The target is the HTH-type transcriptional activator RhaR from Bacteroidota.

Target sequence: MLFWAAHNFRQREAASERIEKFSAVSGSGITVALVVSQYLEQSASSGTLARFESITKAFRKILERDFITVKKPAEYAQALNISTAYLNECVKNTTGHSVSYHIQERIILEAKRLLYHSNQSVKEIAAELGYDDYPYFSRLFSKVTGHTALSFRKKNRD

Starting minibinder sequence: PSPAERRRARELRGERLVLLMIQHDLRQMLAQLPPGSAQARAYEAAIRVVEEAIRSVEEELAQ

Here is the predicted structure of the unmutated complex.
Amino acid sequence: MLFWAAHNFRQREAASERIEKFSAVSGSGITVALVVSQYLEQSASSGTLARFESITKAFRKILERDFITVKKPAEYAQALNISTAYLNECVKNTTGHSVSYHIQERIILEAKRLLYHSNQSVKEIAAELGYDDYPYFSRLFSKVTGHTALSFRKKNRD
Amino acid sequence: PSPAERRRARELRGERLVLLMIQHDLRQMLAQLPPGSAQARAYEAAIRVVEEAIRSVEEELAQ
Repeated sequence: MLFWAAHNFRQREAASERIEKFSAVSGSGITVALVVSQYLEQSASSGTLARFESITKAFRKILERDFITVKKPAEYAQALNISTAYLNECVKNTTGHSVSYHIQERIILEAKRLLYHSNQSVKEIAAELGYDDYPYFSRLFSKVTGHTALSFRKKNRD
Repeated sequence: PSPAERRRARELRGERLVLLMIQHDLRQMLAQLPPGSAQARAYEAAIRVVEEAIRSVEEELAQ
């Protein structure tokens, strides 16, 4: 039984105090304080989990569209107009796994489908999934699945 | 690391998450304002202060 909202109250107070510290030394301290105060009043509602879920859903939509050509978490974050750190936190809080994990899993899922439904070589599959370095792709497949691509094909098509 | 060090690190990561949320929302609000307006400059200043706060937390976490 864990309500991160109750957890978040202390963290919100700590964050506000830290912002006030840096605002006090800024030439725009009063203006910054007013903007942050207005933000905090507007965000007092308990919509944080829905927000993390919404960002994660948007990420998954872009991942499904672009996973063959876009391999780096920063590029997904850029497409969503958010920082990489923020995207990663949203995805980890929603799914329990990092952005990199989801990218790798989606690539490997497609590799498994190609191994099952086609006679393409591992090199051809790697190229189709956007990997110029098929030995690297082979290592990734083994790391994620625990089996070589050829062993996976033999086990699941026999 | 000690139990106290682990607790402090967890607290700092939580604070960092809140600061990242604030930064994201301020940027979204800024994007809706006319470039160069007085309100846009206020949001830009606030974003810079929040960025300093994030950097400060990250420096503590690196210790």

Every structure and outcome here is a model's prediction, and none has been tested experimentally.

The first step mutates binder Leu20 to Pro and Ala46 to Val, and predicted binding worsens. Leu20, on helix 1, rests against target Ala85 and Tyr86, while Ala46, on helix 2, meets target Val32 and Val35. The variant has no reliable placement on the target. Proline lacks the backbone NH that a helix uses for hydrogen bonding, and valine might crowd its neighbours, so either could be responsible. The starting design remains the parent, the best design so far, on which the next step builds.

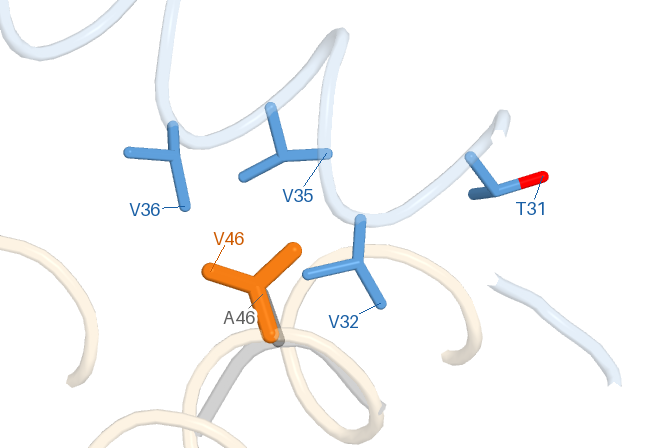
Ala46 to Val, overlaid on the parent's pose, with the old side chain gray, the new one orange and target Thr31, Val32, Val35 and Val36 blue. Only one of the repeated predictions is pictured each time, with dashes for its possible hydrogen bonds; a bond that most other predictions lack is treated as absent in the text.

Next come Leu19 to Phe and Tyr43 to Gln, which, per the model, probably enhance recognition of the target. Phe19 keeps leucine's contacts with target Ala15 and Ile19 and adds Arg18, while Gln43 gives up tyrosine's contact with target Val35. Elsewhere, binder Met21 reaches target Arg51, and binder Val18 leaves target Gln11 and Arg12. An aromatic ring offers arginine a broad face to lie against, which may help, but the two mutations cannot be separated here. Both are carried forward.

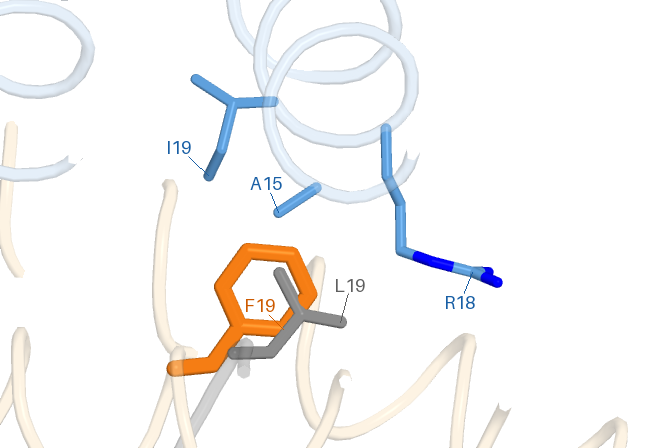
Leu19 to Phe, with target Ala15, Arg18 and Ile19.

In this model, Arg16 to Phe appears to leave the design better at binding the target. Arg16, on helix 1, forms a salt bridge with target Glu89, and Phe16 lies against the same residue. An exposed salt bridge often earns little because water already stabilizes both charges, so covering the glutamate's carbon atoms with a ring may be worth more. Phe16 joins the parent.

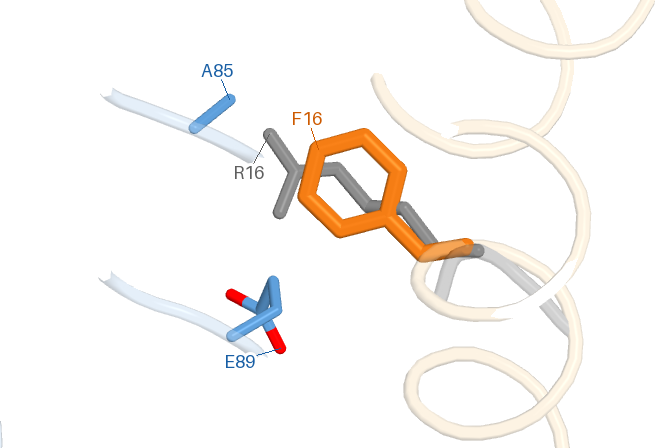
Arg16 to Phe, beside target Ala85 and Glu89.

Introduced into the parent, Arg13 to Leu produces a large loss in predicted binding. Arg13, on helix 1, only grazes target Glu89, yet the leucine variant cannot be placed with confidence. So slight a contact does not explain the size of the loss. One possibility is that, with binder Arg16 gone, a positive charge near that glutamate matters. Arg13 stays.

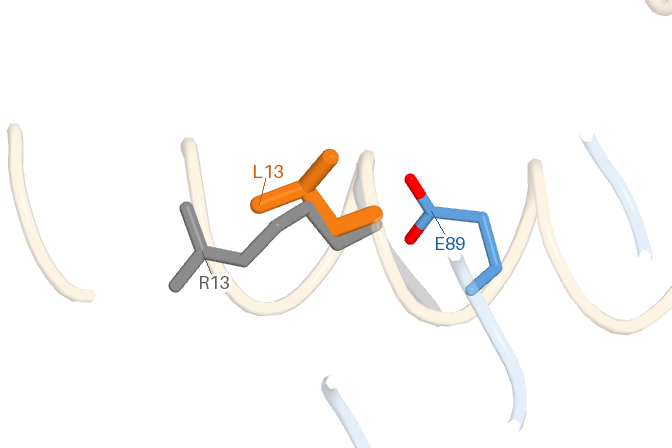
Arg13 to Leu, overlaid on the parent's pose, near target Glu89.

Mutating Ala53 to Leu improves the modelled affinity. From helix 2, alanine touches only target Arg18, whereas leucine also reaches Ile19 and Phe22. The longer nonpolar side chain probably fills space against this hydrophobic patch. Helix 1 adjusts too: binder Val18 and Phe19 now meet target Tyr39, binder Asp25 loses its hydrogen bond to that tyrosine, and binder Glu15 gains one to the backbone of target Ala15. Leu53 is kept.

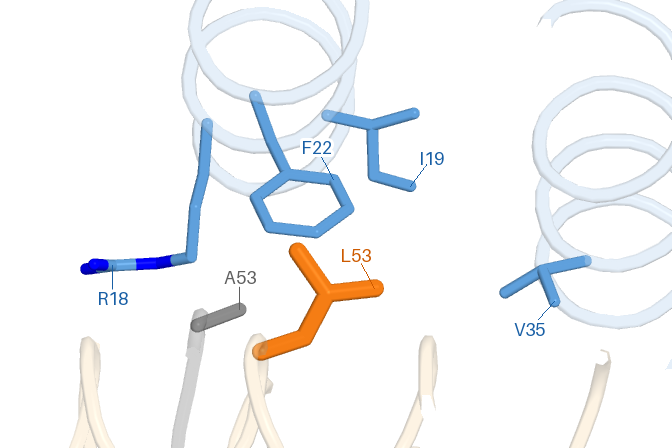
Ala53 to Leu, among target Arg18, Ile19, Phe22 and Val35.

With Leu17 to Met, affinity is expected to fall sharply. Leu17 sits in the middle of helix 1, surrounded by target Phe52, Tyr86, Glu89, Cys90 and Asn93, and no dependable pose emerges for the variant. Methionine is also hydrophobic, but it is unbranched and more flexible, so this pocket may depend on leucine's particular shape. The parent is unchanged.

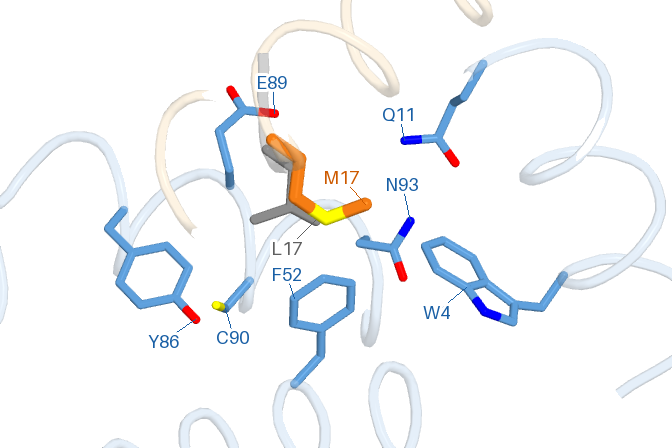
Leu17 to Met, with target residues including Phe52, Tyr86, Glu89, Cys90 and Asn93.

For Asp25 to Gln, the computed verdict is much weaker binding. Asp25, further along helix 1, makes a salt bridge with target Arg51, and the model is unsure where the glutamine variant sits. Glutamine is longer and neutral, which suggests that charge, reach or both matter here. This salt bridge seems harder to replace than the one at binder position 16, and Asp25 is retained.

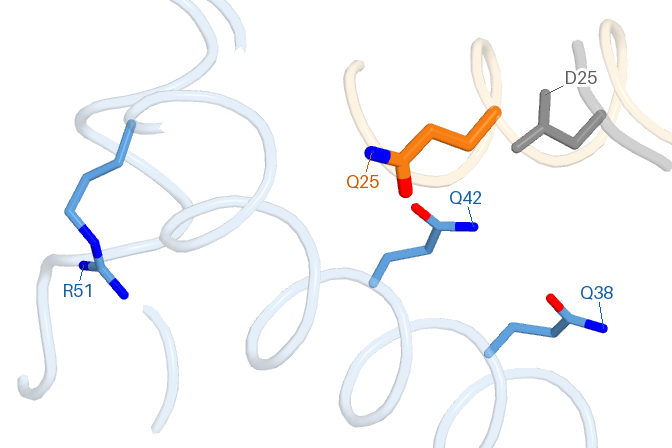
Asp25 to Gln, near target Gln38, Gln42 and Arg51.

Per the model, Met21 to Ile probably impairs recognition severely. Met21 extends from helix 1 among target Gln42, Thr48, Arg51, Phe52 and Tyr86, while the variant finds no convincing fit. Isoleucine is shorter and branches next to the backbone, so it may be unable to follow methionine's path between these residues. The mutation is dropped.

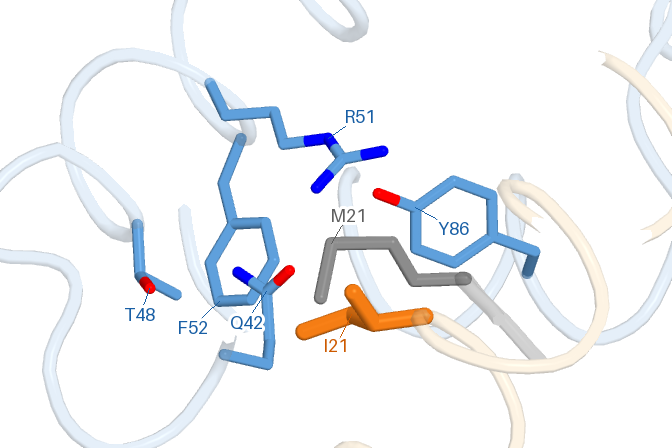
Met21 to Ile, among target Gln42, Thr48, Arg51, Phe52 and Tyr86.

The next step pairs Phe19 to His with Leu20 to Phe, and in this model it appears to leave the design far worse at binding. In the parent, Phe19 touches target Ile19 and Tyr39, and Leu20 touches target Ala85, Tyr86 and Glu89. The variant's contacts are too uncertain to read. Histidine brings polarity to a largely hydrophobic spot and phenylalanine adds bulk to another, and either could be costly. Neither is kept.

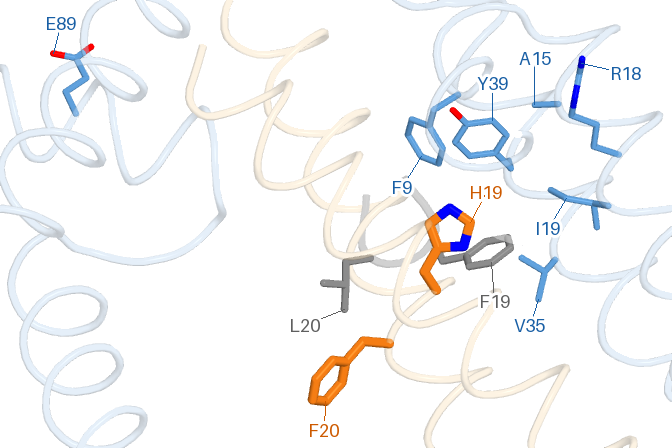
Phe19 to His and Leu20 to Phe, with target residues including Arg18, Ile19, Tyr39 and Glu89.

Introduced alone into the parent, Phe19 to Met produces a large predicted loss in binding. Met19 lies against target Arg18, giving up the ring's contacts with Ile19 and Tyr39. Binder Val18 also leaves target Tyr39 for Gln11, Arg12 and Ala15, and binder Glu15 loses its hydrogen bond to the target backbone. A rigid ring may seat this part of helix 1 in a way that a flexible chain cannot. The parent stands.

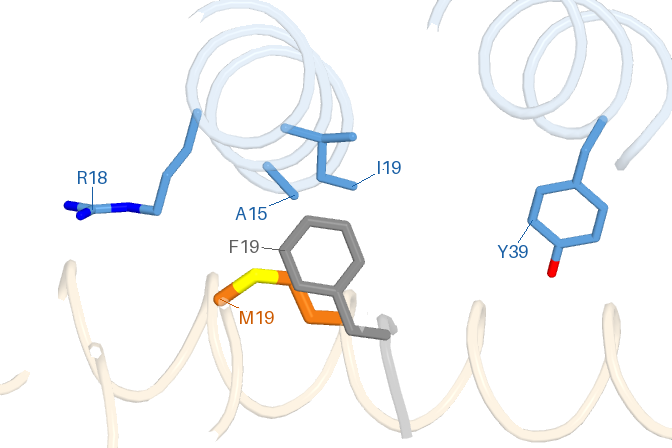
Phe19 to Met, with target Ala15, Arg18, Ile19 and Tyr39.

Together, Arg10 to Tyr and Ile22 to Ala, both on helix 1, compromise the modelled affinity. Arg10 hardly reaches target His7, whereas Tyr10 contacts His7 and Gln11 and makes a backbone hydrogen bond with the latter. Ala22 keeps isoleucine's contact with target Tyr39 but loses Gln38, and binder Phe19 comes away from target Tyr39. Thinner packing in the centre may outweigh the additions at the edge, though neither mutation is tested alone. Both are discarded.

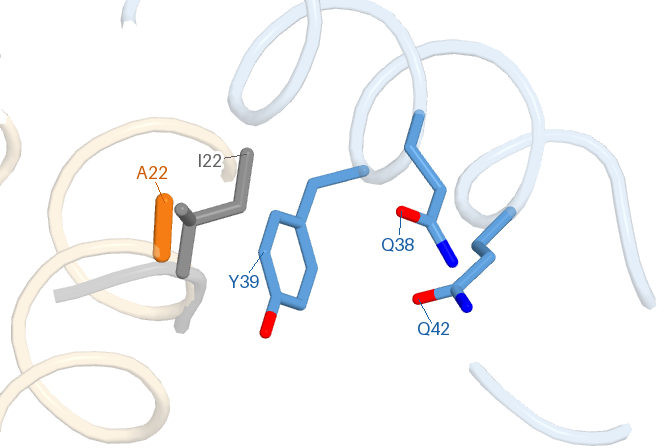
Ile22 to Ala, beside target Gln38, Tyr39 and Gln42.

When Leu17 to Met is combined with Leu20 to Gln, affinity is predicted to drop steeply. Both leucines lie against target Tyr86 and Glu89, and without them the model settles on no clear arrangement. Met17 is already very damaging by itself, so this step says little about Gln20. Both leucines stay.

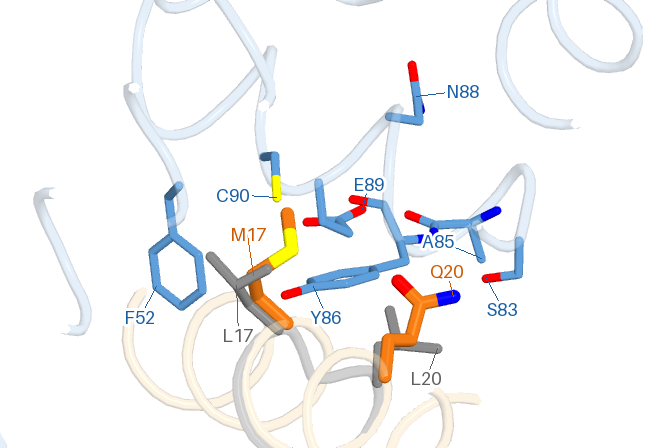
Leu17 to Met and Leu20 to Gln, overlaid on the parent's pose, with target residues including Phe52, Ala85, Tyr86 and Glu89.

The verdict on Leu20 to Tyr is that predicted binding is greatly worsened. Leucine's fit against target Ala85, Tyr86 and Glu89 gives way to an uncertain pose. A large ring with a polar tip may not fit this surface, and similar crowding could have contributed in the earlier step with Phe20. The parent keeps Leu20.

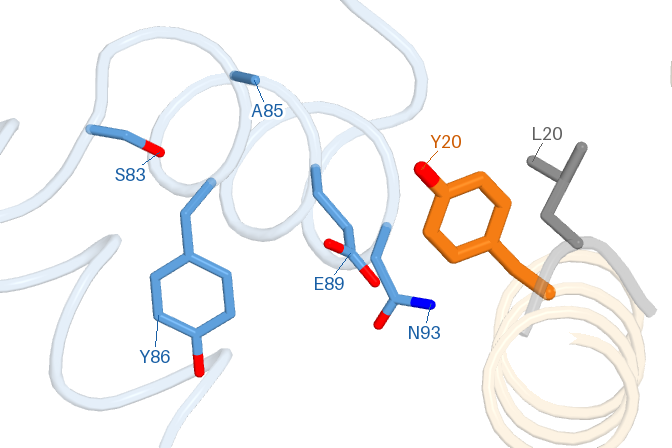
Leu20 to Tyr, near target Ser83, Ala85, Tyr86, Glu89 and Asn93.

According to the model, Val50 to Gln with Glu60 to Arg, both on helix 2, probably impairs recognition of the target severely. In the parent, Val50 rests against target Val35 and Glu60 forms a salt bridge with target Arg18, but the variant's position is in doubt. Glutamine puts a polar amide against a nonpolar side chain, and arginine sets a positive charge beside another. Either mismatch could account for the loss, and neither mutation is carried forward.

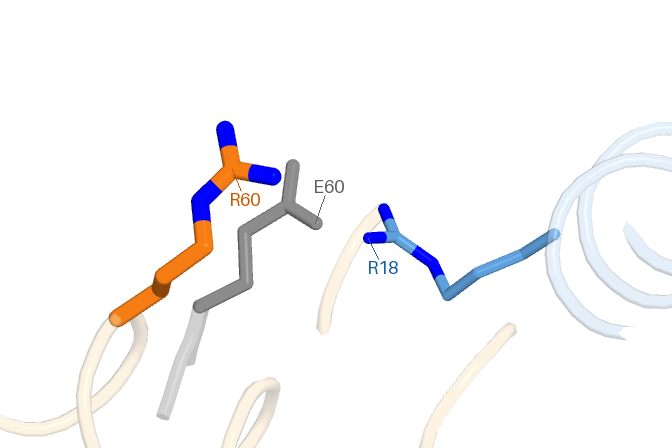
Glu60 to Arg, with target Arg18.

In this model, Leu53 to Pro appears to leave the design worse at binding the target. Proline still touches target Arg18 and Phe22 but loses Ile19. The binder shifts, and its Glu15 and Phe19 part from target Ala15 and Tyr39, respectively. Shorter reach, as with the original alanine, and strain in helix 2 are both plausible causes. Leu53 remains.

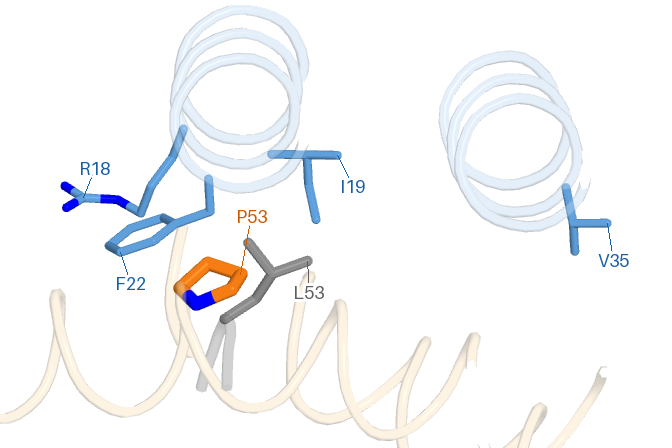
Leu53 to Pro, among target Arg18, Ile19, Phe22 and Val35.

Introduced into the parent, Met21 to Leu produces a large loss in computed binding. Methionine's contacts with target Gln42, Thr48, Arg51, Phe52 and Tyr86 give way to no trustworthy arrangement. Leucine suits a helix well and branches further from the backbone than isoleucine, yet both fare badly. This suggests that the pocket calls for a long, unbranched chain, and that hydrophobicity alone is not enough. Met21 is retained.

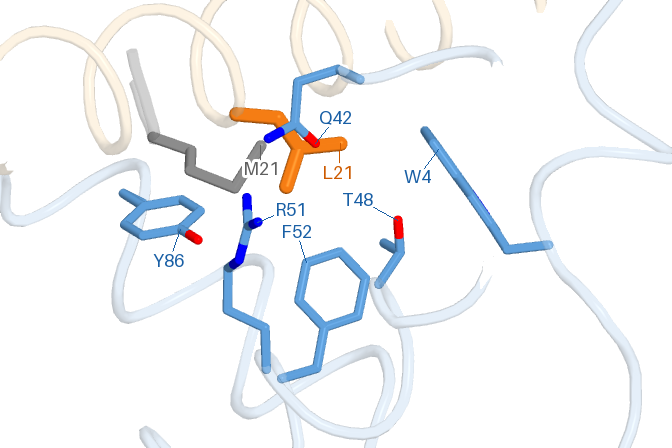
Met21 to Leu, with target residues including Gln42, Thr48, Arg51, Phe52 and Tyr86.

On its own, Leu20 to Gln gives a predicted affinity that is badly compromised. Leucine covers target Ala85, Tyr86 and Glu89, whereas the glutamine variant has no well-defined seat. The two side chains are similar in size, so the likely cost is taking a polar amide out of water without a good hydrogen-bonding partner. Read with the tyrosine result, this points to a nonpolar side chain of moderate size at position 20. The parent is unchanged.

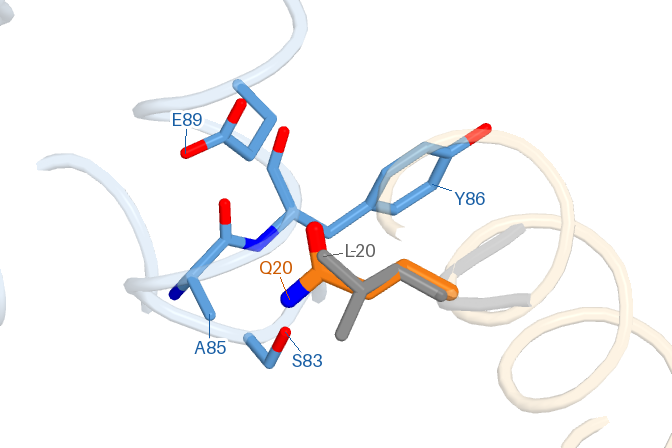
Leu20 to Gln, overlaid on the parent's pose, near target Ser83, Ala85, Tyr86 and Glu89.

With Arg8 to Tyr and Phe19 to Tyr, both on helix 1, affinity for the target is expected to increase. Arg8 sits close to the like charge of target Arg18, and Tyr8 makes no lasting contact with the target. Tyr19 trades phenylalanine's contacts with target Ile19 and Tyr39 for Arg18 and Val36. Nearby, binder Val18, Met21 and Ile22 pick up target Leu40, Tyr39 and Val36, respectively, although binder Glu15 loses its hydrogen bond to the target backbone. Relief of charge repulsion and better packing around the ring are both plausible, and this step cannot tell them apart. Both mutations are kept.

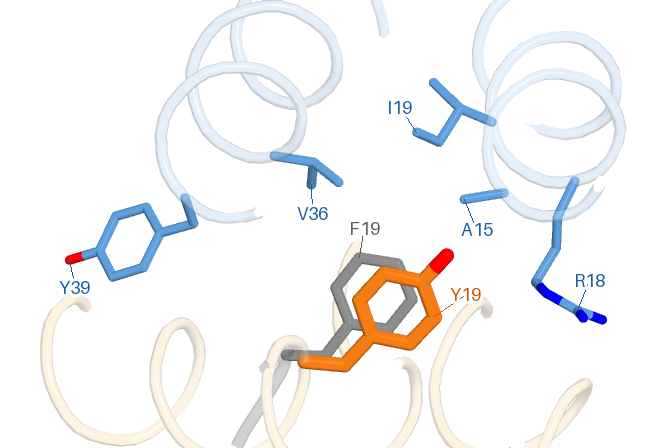
Phe19 to Tyr, with target Ala15, Arg18, Ile19, Val36 and Tyr39.

This last variant is the best design overall. It is predicted to bind far better than the starting design, and the model is confident of its interface. It differs from the start by Arg8 to Tyr, Arg16 to Phe, Leu19 to Tyr, Tyr43 to Gln and Ala53 to Leu.

Final minibinder sequence: PSPAERRYARELRGEFLVYLMIQHDLRQMLAQLPPGSAQARAQEAAIRVVEELIRSVEEELAQ

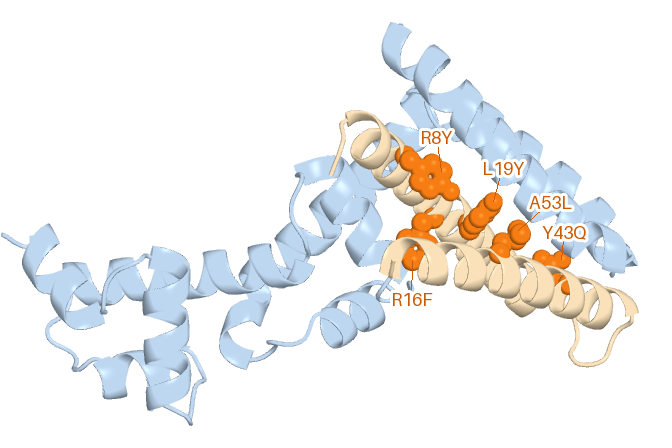
The final complex, with the target pale blue, the binder pale orange and the side chains that differ from the start as orange spheres.

Against this target, the predictions favor a closely fitted hydrophobic core on the binder's helix 1. Leu17 fills the pocket around target Phe52, Tyr86 and Cys90, Leu20 covers target Ala85 and Tyr86, and the unbranched Met21 reaches among target Tyr39, Thr48, Arg51 and Phe52. Beside this core, they favor Phe at binder position 16 over target Glu89, and Phe or Tyr at position 19, though both gains at 19 come with a second mutation. On helix 2, position 53 does best with leucine, which is long enough to reach target Ile19 and Phe22.

Around these contacts, the predictions favor complementary charges: binder Asp25 opposite target Arg51, and binder Arg13, which forms a salt bridge with target Glu89 in the final design. Binder Glu15 and Glu60 both pair with target Arg18, and two paired steps hint that positive charge is best kept away from that arginine. They also argue against proline in either helix, a polar or bulky side chain at position 20, methionine at 19, and even conservative-looking hydrophobic swaps at 17 and 21.